The target is a bacterial thioredoxin-like fold domain-containing protein.

Target sequence: MQPWLHHGFLNLSEDLSEAHAQGKRLMIIWEQRGCPYCKRLHDVNLRLPRVVDTIKNDFMVVQLNLWGDREVTDFDGEVLKEKDLANKWRVMFTPTLQFFPSTLKEMNGQAGGEGEVVRIPGYFKPFHFYFLLRYAATKGYEAEPSFQRWLSGVGNKLDALGVEYDLYADELPENLPPDL

Starting binder sequence: DEVKRIAEIMVEYVQTSGLTPEEVLDQFLWDLYEYYPFKGKKEREKFLKELTKYYDERIEELENQ

In silico complex, binder last:
Amino acid sequence: MQPWLHHGFLNLSEDLSEAHAQGKRLMIIWEQRGCPYCKRLHDVNLRLPRVVDTIKNDFMVVQLNLWGDREVTDFDGEVLKEKDLANKWRVMFTPTLQFFPSTLKEMNGQAGGEGEVVRIPGYFKPFHFYFLLRYAATKGYEAEPSFQRWLSGVGNKLDALGVEYDLYADELPENLPPDL
Amino acid sequence: DEVKRIAEIMVEYVQTSGLTPEEVLDQFLWDLYEYYPFKGKKEREKFLKELTKYYDERIEELENQ
Repeated sequence: MQPWLHHGFLNLSEDLSEAHAQGKRLMIIWEQRGCPYCKRLHDVNLRLPRVVDTIKNDFMVVQLNLWGDREVTDFDGEVLKEKDLANKWRVMFTPTLQFFPSTLKEMNGQAGGEGEVVRIPGYFKPFHFYFLLRYAATKGYEAEPSFQRWLSGVGNKLDALGVEYDLYADELPENLPPDL
Repeated sequence: DEVKRIAEIMVEYVQTSGLTPEEVLDQFLWDLYEYYPFKGKKEREKFLKELTKYYDERIEELENQ
């Protein structure tokens, strides 16, 4: 279990409000036991210093279990077990990452499956994963709803700066600009 | 149609994840085998076969563009 995971709160409206008060965004990671790509996420992506620092600085992370029995209060006020919340939000794959707006006002009383701003239904390689975090944290989705097109823009900037990168590596380039 | 819906999720995911089409298929088949509420083995085998076929056809279309 990662030490930066949010503990003891499964009222998602309260969690989002607390994240906002800390200048952070709420992020949900759905996992399940024996999931090979959940293991890969933890063994590769979540060991990278740049990824871990970004998560710690910009996100409050709630980990949910696709088979779980803990009670969770959805943003619309409905109380469900984790597994029933997964069904309600149509979460079927792990790891699944969900990102939410900065404020409860933006959620507008919607359930999490409707009010989410980004959902990723699987593992992303480190380069794609890091920039997904940046896309969510900077609200890149407001101006560019296609992560693929947004990431192409990142690639163009890196090319213009002469930064070499391997999209498929299990590591990030050491010389990534900090403000991308 | 659930097969088509899941397959299109997988196709979009290939385009955005940095995974190969084979890695994506491996990930999603594992998840479906472990989690999807199939009624029995025959339905599961039929569903996964149809899914794989539809997904492979869609990937070929993208590679030929």

Every structure and effect reported here comes from prediction, not measurement.

The first variant is Q15→K + D31→N. Binder Q15 only grazes target Q148, while binder D31 lies against target F93 and hydrogen-bonds to Q32 and to T94, including its backbone. The variant is predicted to bind the target better, and both mutations are carried forward. K15 now packs against Q148, as does its neighbour T16, and N31 keeps the F93 and T94 contacts, although its bond to Q32 lapses and binder F28 leaves target P121. A neutral amide may be easier to bury beside an aromatic ring than a carboxylate, but either mutation could account for the gain.

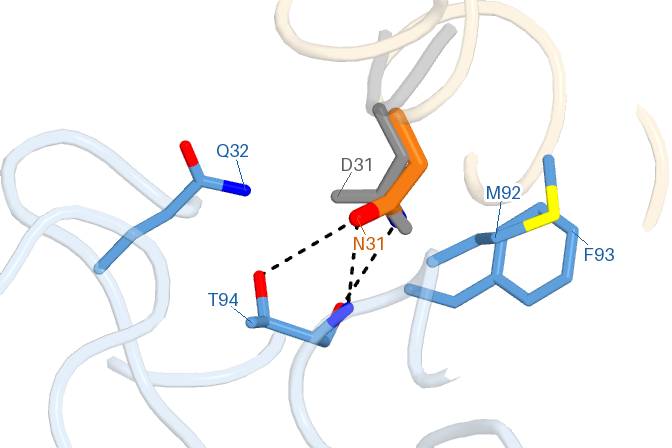
D31→N beside target Q32, M92, F93 and T94, with the old side chain in gray, the new one in orange and target residues in blue. Here and below, any dashes link polar atoms that lie close in one sampled model; a bond that most other predictions lack is treated as absent in the text.

Here E34→L is examined, at a position in the binder's second helix that brushes target Q32 and W67. Predicted binding is greatly diminished by it. The complex cannot be placed with confidence, so there are no new contacts to interpret. This partly exposed edge may need a polar side chain, though such light contacts do not explain so large a loss.

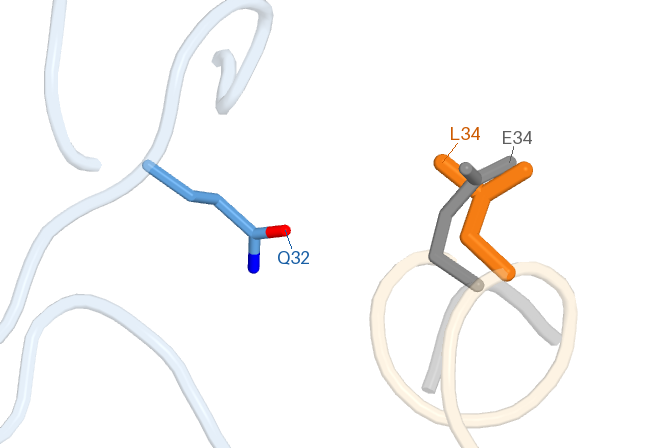
E34→L near target Q32.

The next variant carries I6→V, in the first helix, where the isoleucine lightly touches target M92 and F93. Binding drops, according to the model. Valine retains only a faint contact with F93, and binder Y35 loses its hydrogen bond to target N87. The missing carbon may have helped to fill out the hydrophobic patch around M92 and F93.

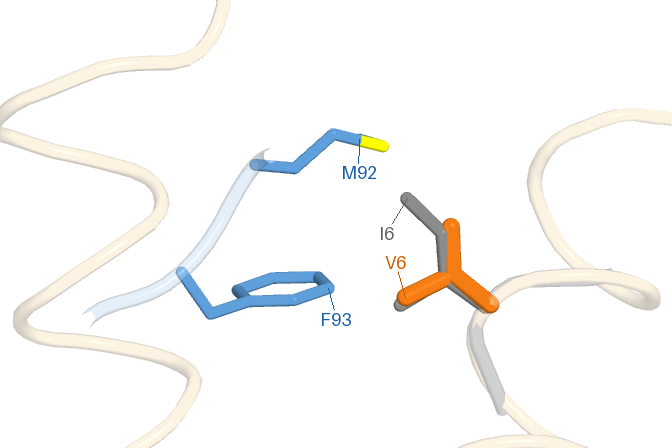
I6→V with target M92 and F93.

Q27→Y + F28→A alters adjacent residues of the second helix. Binder Q27 rests on target Y37 and G122 and hydrogen-bonds to the Y123 backbone, while F28 lies against target F93. This variant is predicted to bind worse than the best design so far. Y27 reaches further, adding target F93, T94 and P121 and exchanging the Y123 bond for bonds to the backbones of P95 and P121, but A28 scarcely reaches F93. The wider contacts apparently fail to compensate for the lost phenyl ring, the lost Y123 bond, or both.

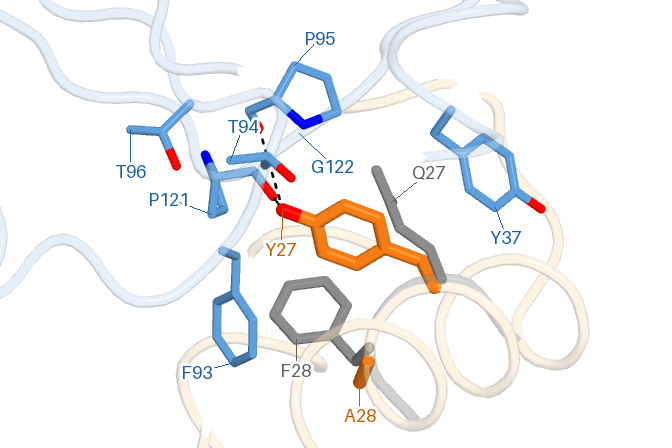
Q27→Y + F28→A among target Y37, F93, T94, P95, P121 and G122.

In E34→N + D56→R, the binder's glutamate at the fringe of target Q32 and W67 is replaced together with a third-helix aspartate that has no stable target contact. Predicted binding is enhanced, and both mutations are kept. N34 only skims W67 and R56 stays clear of the target, so the contacts offer no explanation. A short polar residue may suit position 34 better than glutamate or leucine, or the binder may benefit from becoming less negative overall.

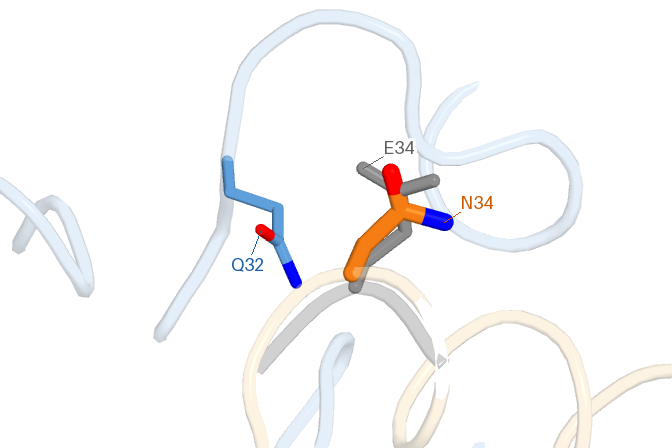
E34→N near target Q32.

Y13→H is tried in the first helix, where the tyrosine lies along the target segment P121, G122, Y123 and F124 and hydrogen-bonds to the Y123 backbone. Modelled binding rises sharply, and H13 joins the best design so far. Histidine bonds to the backbones of both P121 and Y123 while still packing on G122, Y123 and F124. Nearby, binder T16 gains contact with target F124, L19 with Y37, and Q27 with Y123. A compact ring with two nitrogens seems well matched to this exposed backbone, and its smaller size may let the neighbours settle closer.

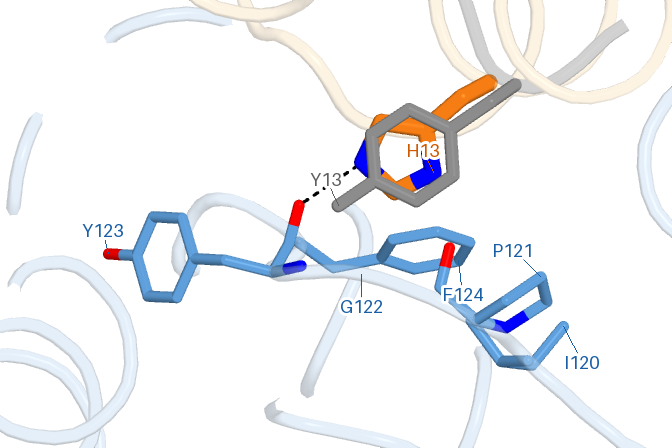
Y13→H beside the target segment from I120 to F124.

The L32→G variant replaces a second-helix leucine that packs against target F93. It is expected to bind the target worse. Glycine makes no lasting contact, leaving F93 with less hydrophobic cover, and its flexibility may also destabilize the helix.

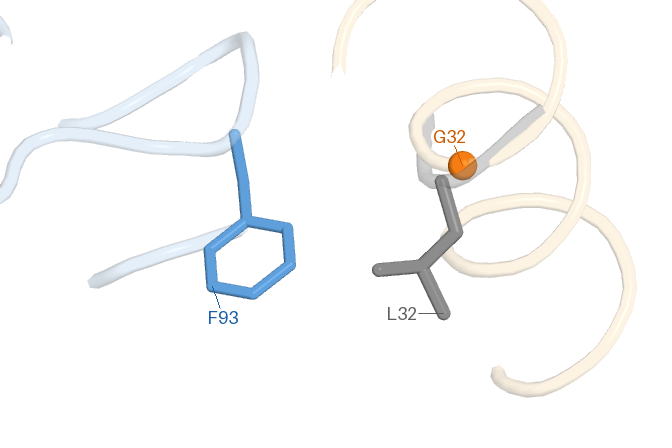
L32→G with target F93.

Here D1→S + K41→E is examined, at the binder's N-terminus and in its third helix, where neither residue has a persistent target contact. Predicted binding is essentially unaffected, and the pair is not retained. The new residues also remain off the interface, which is consistent with their lack of effect.

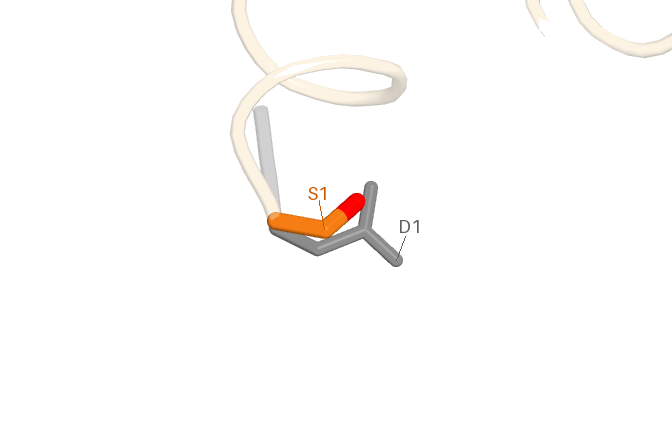
D1→S, with no target residue near enough to be drawn.

H13→M + W30→Y changes two interface positions. Binder H13 bonds to the backbones of target P121 and Y123, and W30 covers target Q32, G34, C35 and P36. Binding falls in the model. M13 packs on P121, G122 and F124 but makes neither hydrogen bond, while Y30 bonds to the G34 backbone and lies on P36 and Y37, leaving Q32 and C35. The first helix gains contacts with target R90 and M92, but binder E23 loses its salt bridge to target R40, and T16 and L19 lose Q148 and Y37. The missing histidine bonds are a plausible cause, although the smaller ring at position 30 may share responsibility.

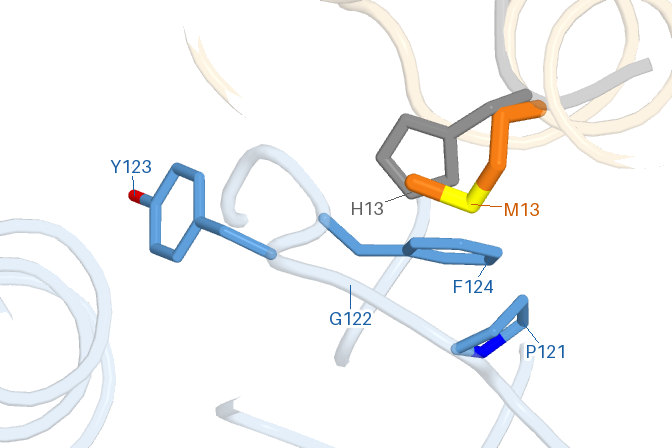
H13→M beside target P121, G122, Y123 and F124.

S17→K falls in the loop after the first helix, where the serine sits against target F124 and forms a backbone-to-backbone hydrogen bond with K125. The variant is expected to bind worse. Lysine lies against target L167 instead, and the K125 bond passes to binder G18. Binder K15 and T16 trade their packing on Q148 for hydrogen bonds involving Q148 and H128, respectively, and H13 no longer packs on Y123. A long side chain appears not to fit the serine's place, forcing the loop into a less favourable register.

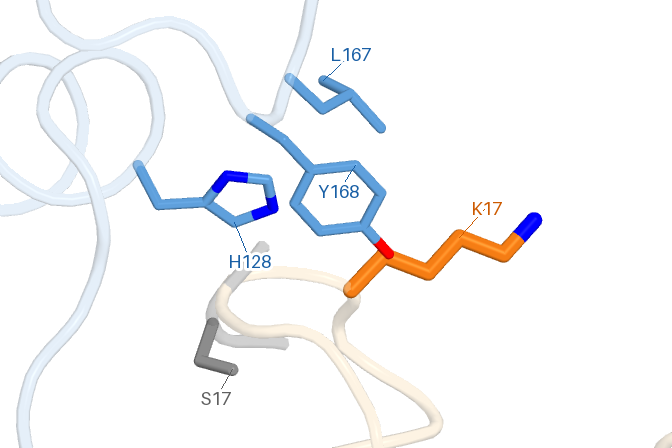
S17→K, with the old binder overlaid on the new pose, near target H128, L167 and Y168.

K41→E is now examined alone, at a third-helix position with no regular target contact. Predicted binding is again practically unchanged, and K41 stays. The glutamate does not engage the target either, so the sign of the charge here seems unimportant.

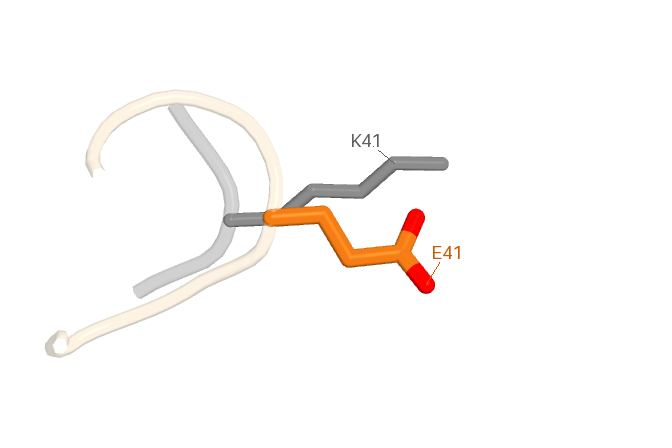
K41→E, with no target residue within drawing range.

Y33→R replaces a second-helix tyrosine that makes no sustained contact with the target. Binding holds steady, according to the model, and the mutation is set aside. Although it lies between interface residues, arginine finds no partner either, presumably because this side of the helix faces away.

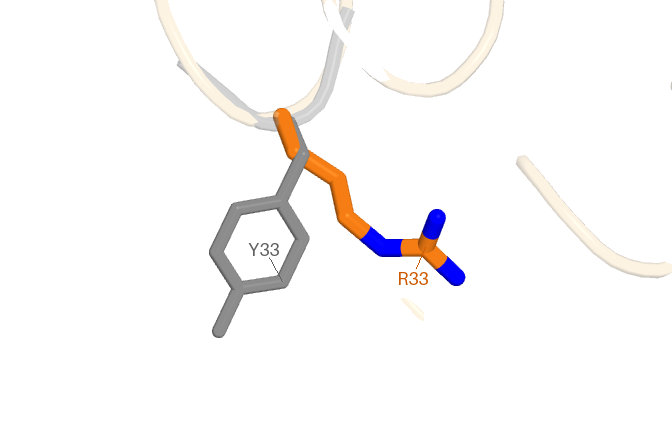
Y33→R, with no target residue close enough to show.

In D26→E + K53→E, binder D26 in the second helix just reaches target Y37, and K53 in the third is off the interface. The variant is predicted to bind about equally well and is not adopted. The longer E26 hydrogen-bonds to Y37, while E53 remains out of contact. Either the new bond is worth little or the distant charge reversal offsets it.

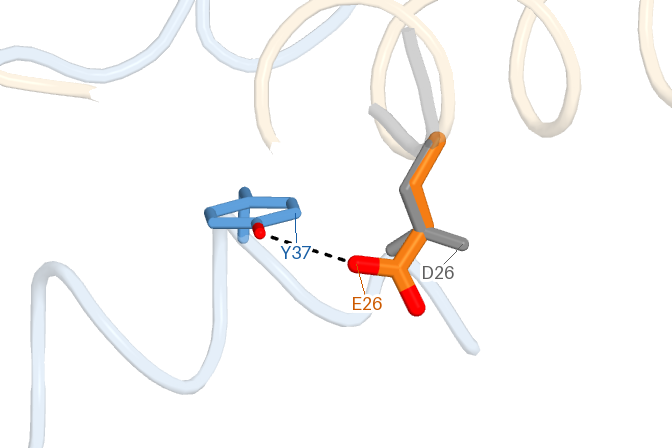
D26→E with target Y37.

Here T16→V + Y35→F is examined. Binder T16 packs against target F124, F147 and Q148, and Y35 lies on target L66, W67 and M92 while hydrogen-bonding to N87. Predicted binding is diminished. Each mutation removes a hydroxyl: V16 keeps the same partners, whereas F35 touches Q32, L66 and W67 but loses both M92 and the N87 bond. This suggests that the tyrosine hydroxyl anchors its ring, although a cost from the valine cannot be excluded.

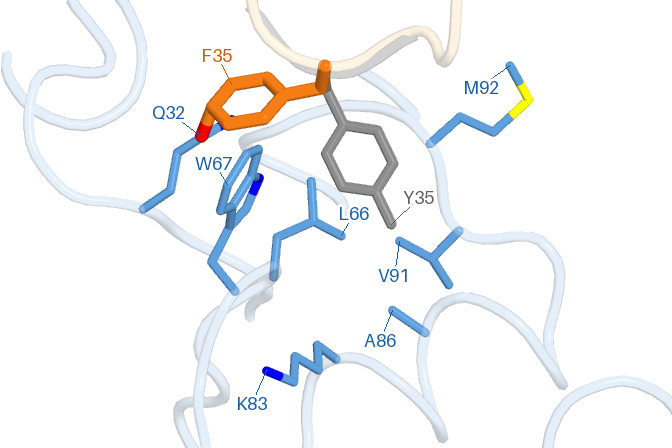
Y35→F among target Q32, L66, W67, K83, A86, V91 and M92.

D26→E is tried alone, lengthening the aspartate that grazes target Y37. Modelled binding stays level, and D26 is retained. The hydrogen bond to Y37 forms again, so its lack of benefit needs no offsetting effect from K53→E. A bond at an exposed edge probably does little more than replace one with water.

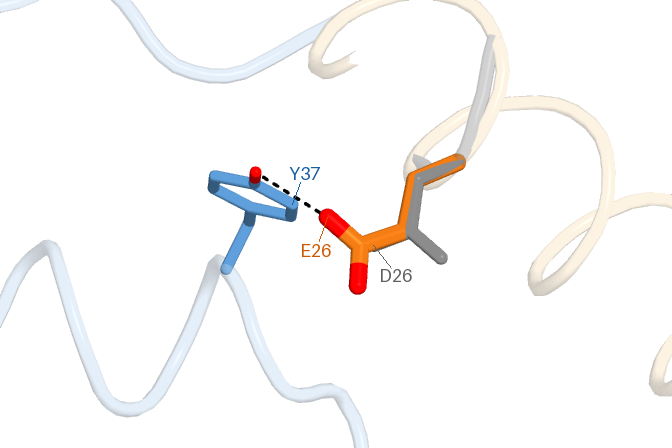
D26→E as a single mutation, beside target Y37.

K15→N + N34→Q changes the binder lysine that packs on target Q148 and the asparagine that skims target W67. The variant is predicted to bind the target worse. N15 still packs on Q148, and Q34 lightly touches Q32 and W67, much as the original glutamate did. The contacts change too little to explain the loss, which could reflect the removed positive charge at 15 or the greater length at 34.

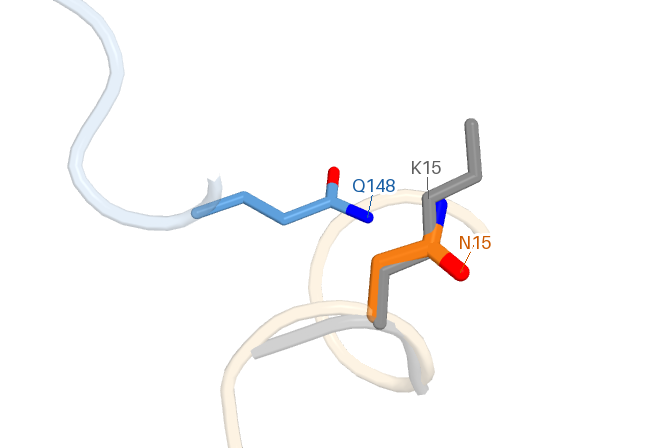
K15→N with target Q148.

The best design overall carries Y13→H + Q15→K + D31→N + E34→N + D56→R. It is predicted to bind far better than the starting binder, with a confidently modelled interface.

Final binder sequence: DEVKRIAEIMVEHVKTSGLTPEEVLDQFLWNLYNYYPFKGKKEREKFLKELTKYYRERIEELENQ

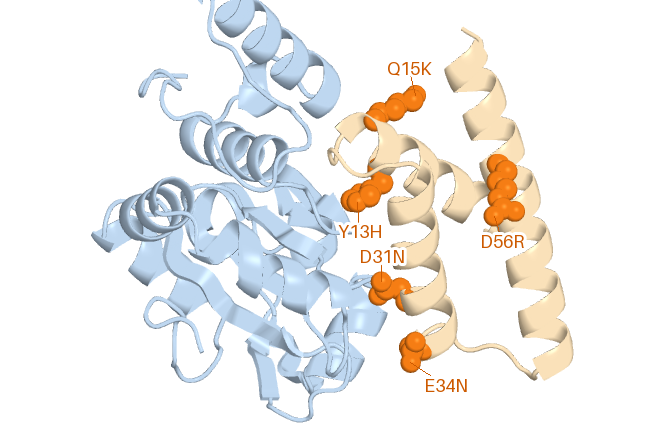
The final complex, with the target in pale blue, the binder in pale orange and side chains that differ from the start as orange spheres.

The predictions favour a binder that meets the target's P121–K125 backbone with compact hydrogen-bonding residues. Histidine at binder position 13 is the clearest preference, supported by a small serine at 17 and probably glutamine at 27. Around target F93 they favour full-sized hydrophobic side chains, namely I6, L32 and probably F28, with N31 bonding to target T94 and, in the final model, Q32. Evidence from paired mutations, which is less certain, supports W30 over target G34–P36, Y35 with its hydroxyl on target N87, K15 and T16 against target Q148, and a short polar residue at 34.

The changes to avoid are leucine at 34, a long side chain such as lysine at 17, trimming the hydrophobic cover of F93, and giving up the hydrogen bonds made by H13 and Y35. Binder positions 1, 26, 33, 41 and 53 appear tolerant of the substitutions tried, and an added contact does not by itself improve predicted binding.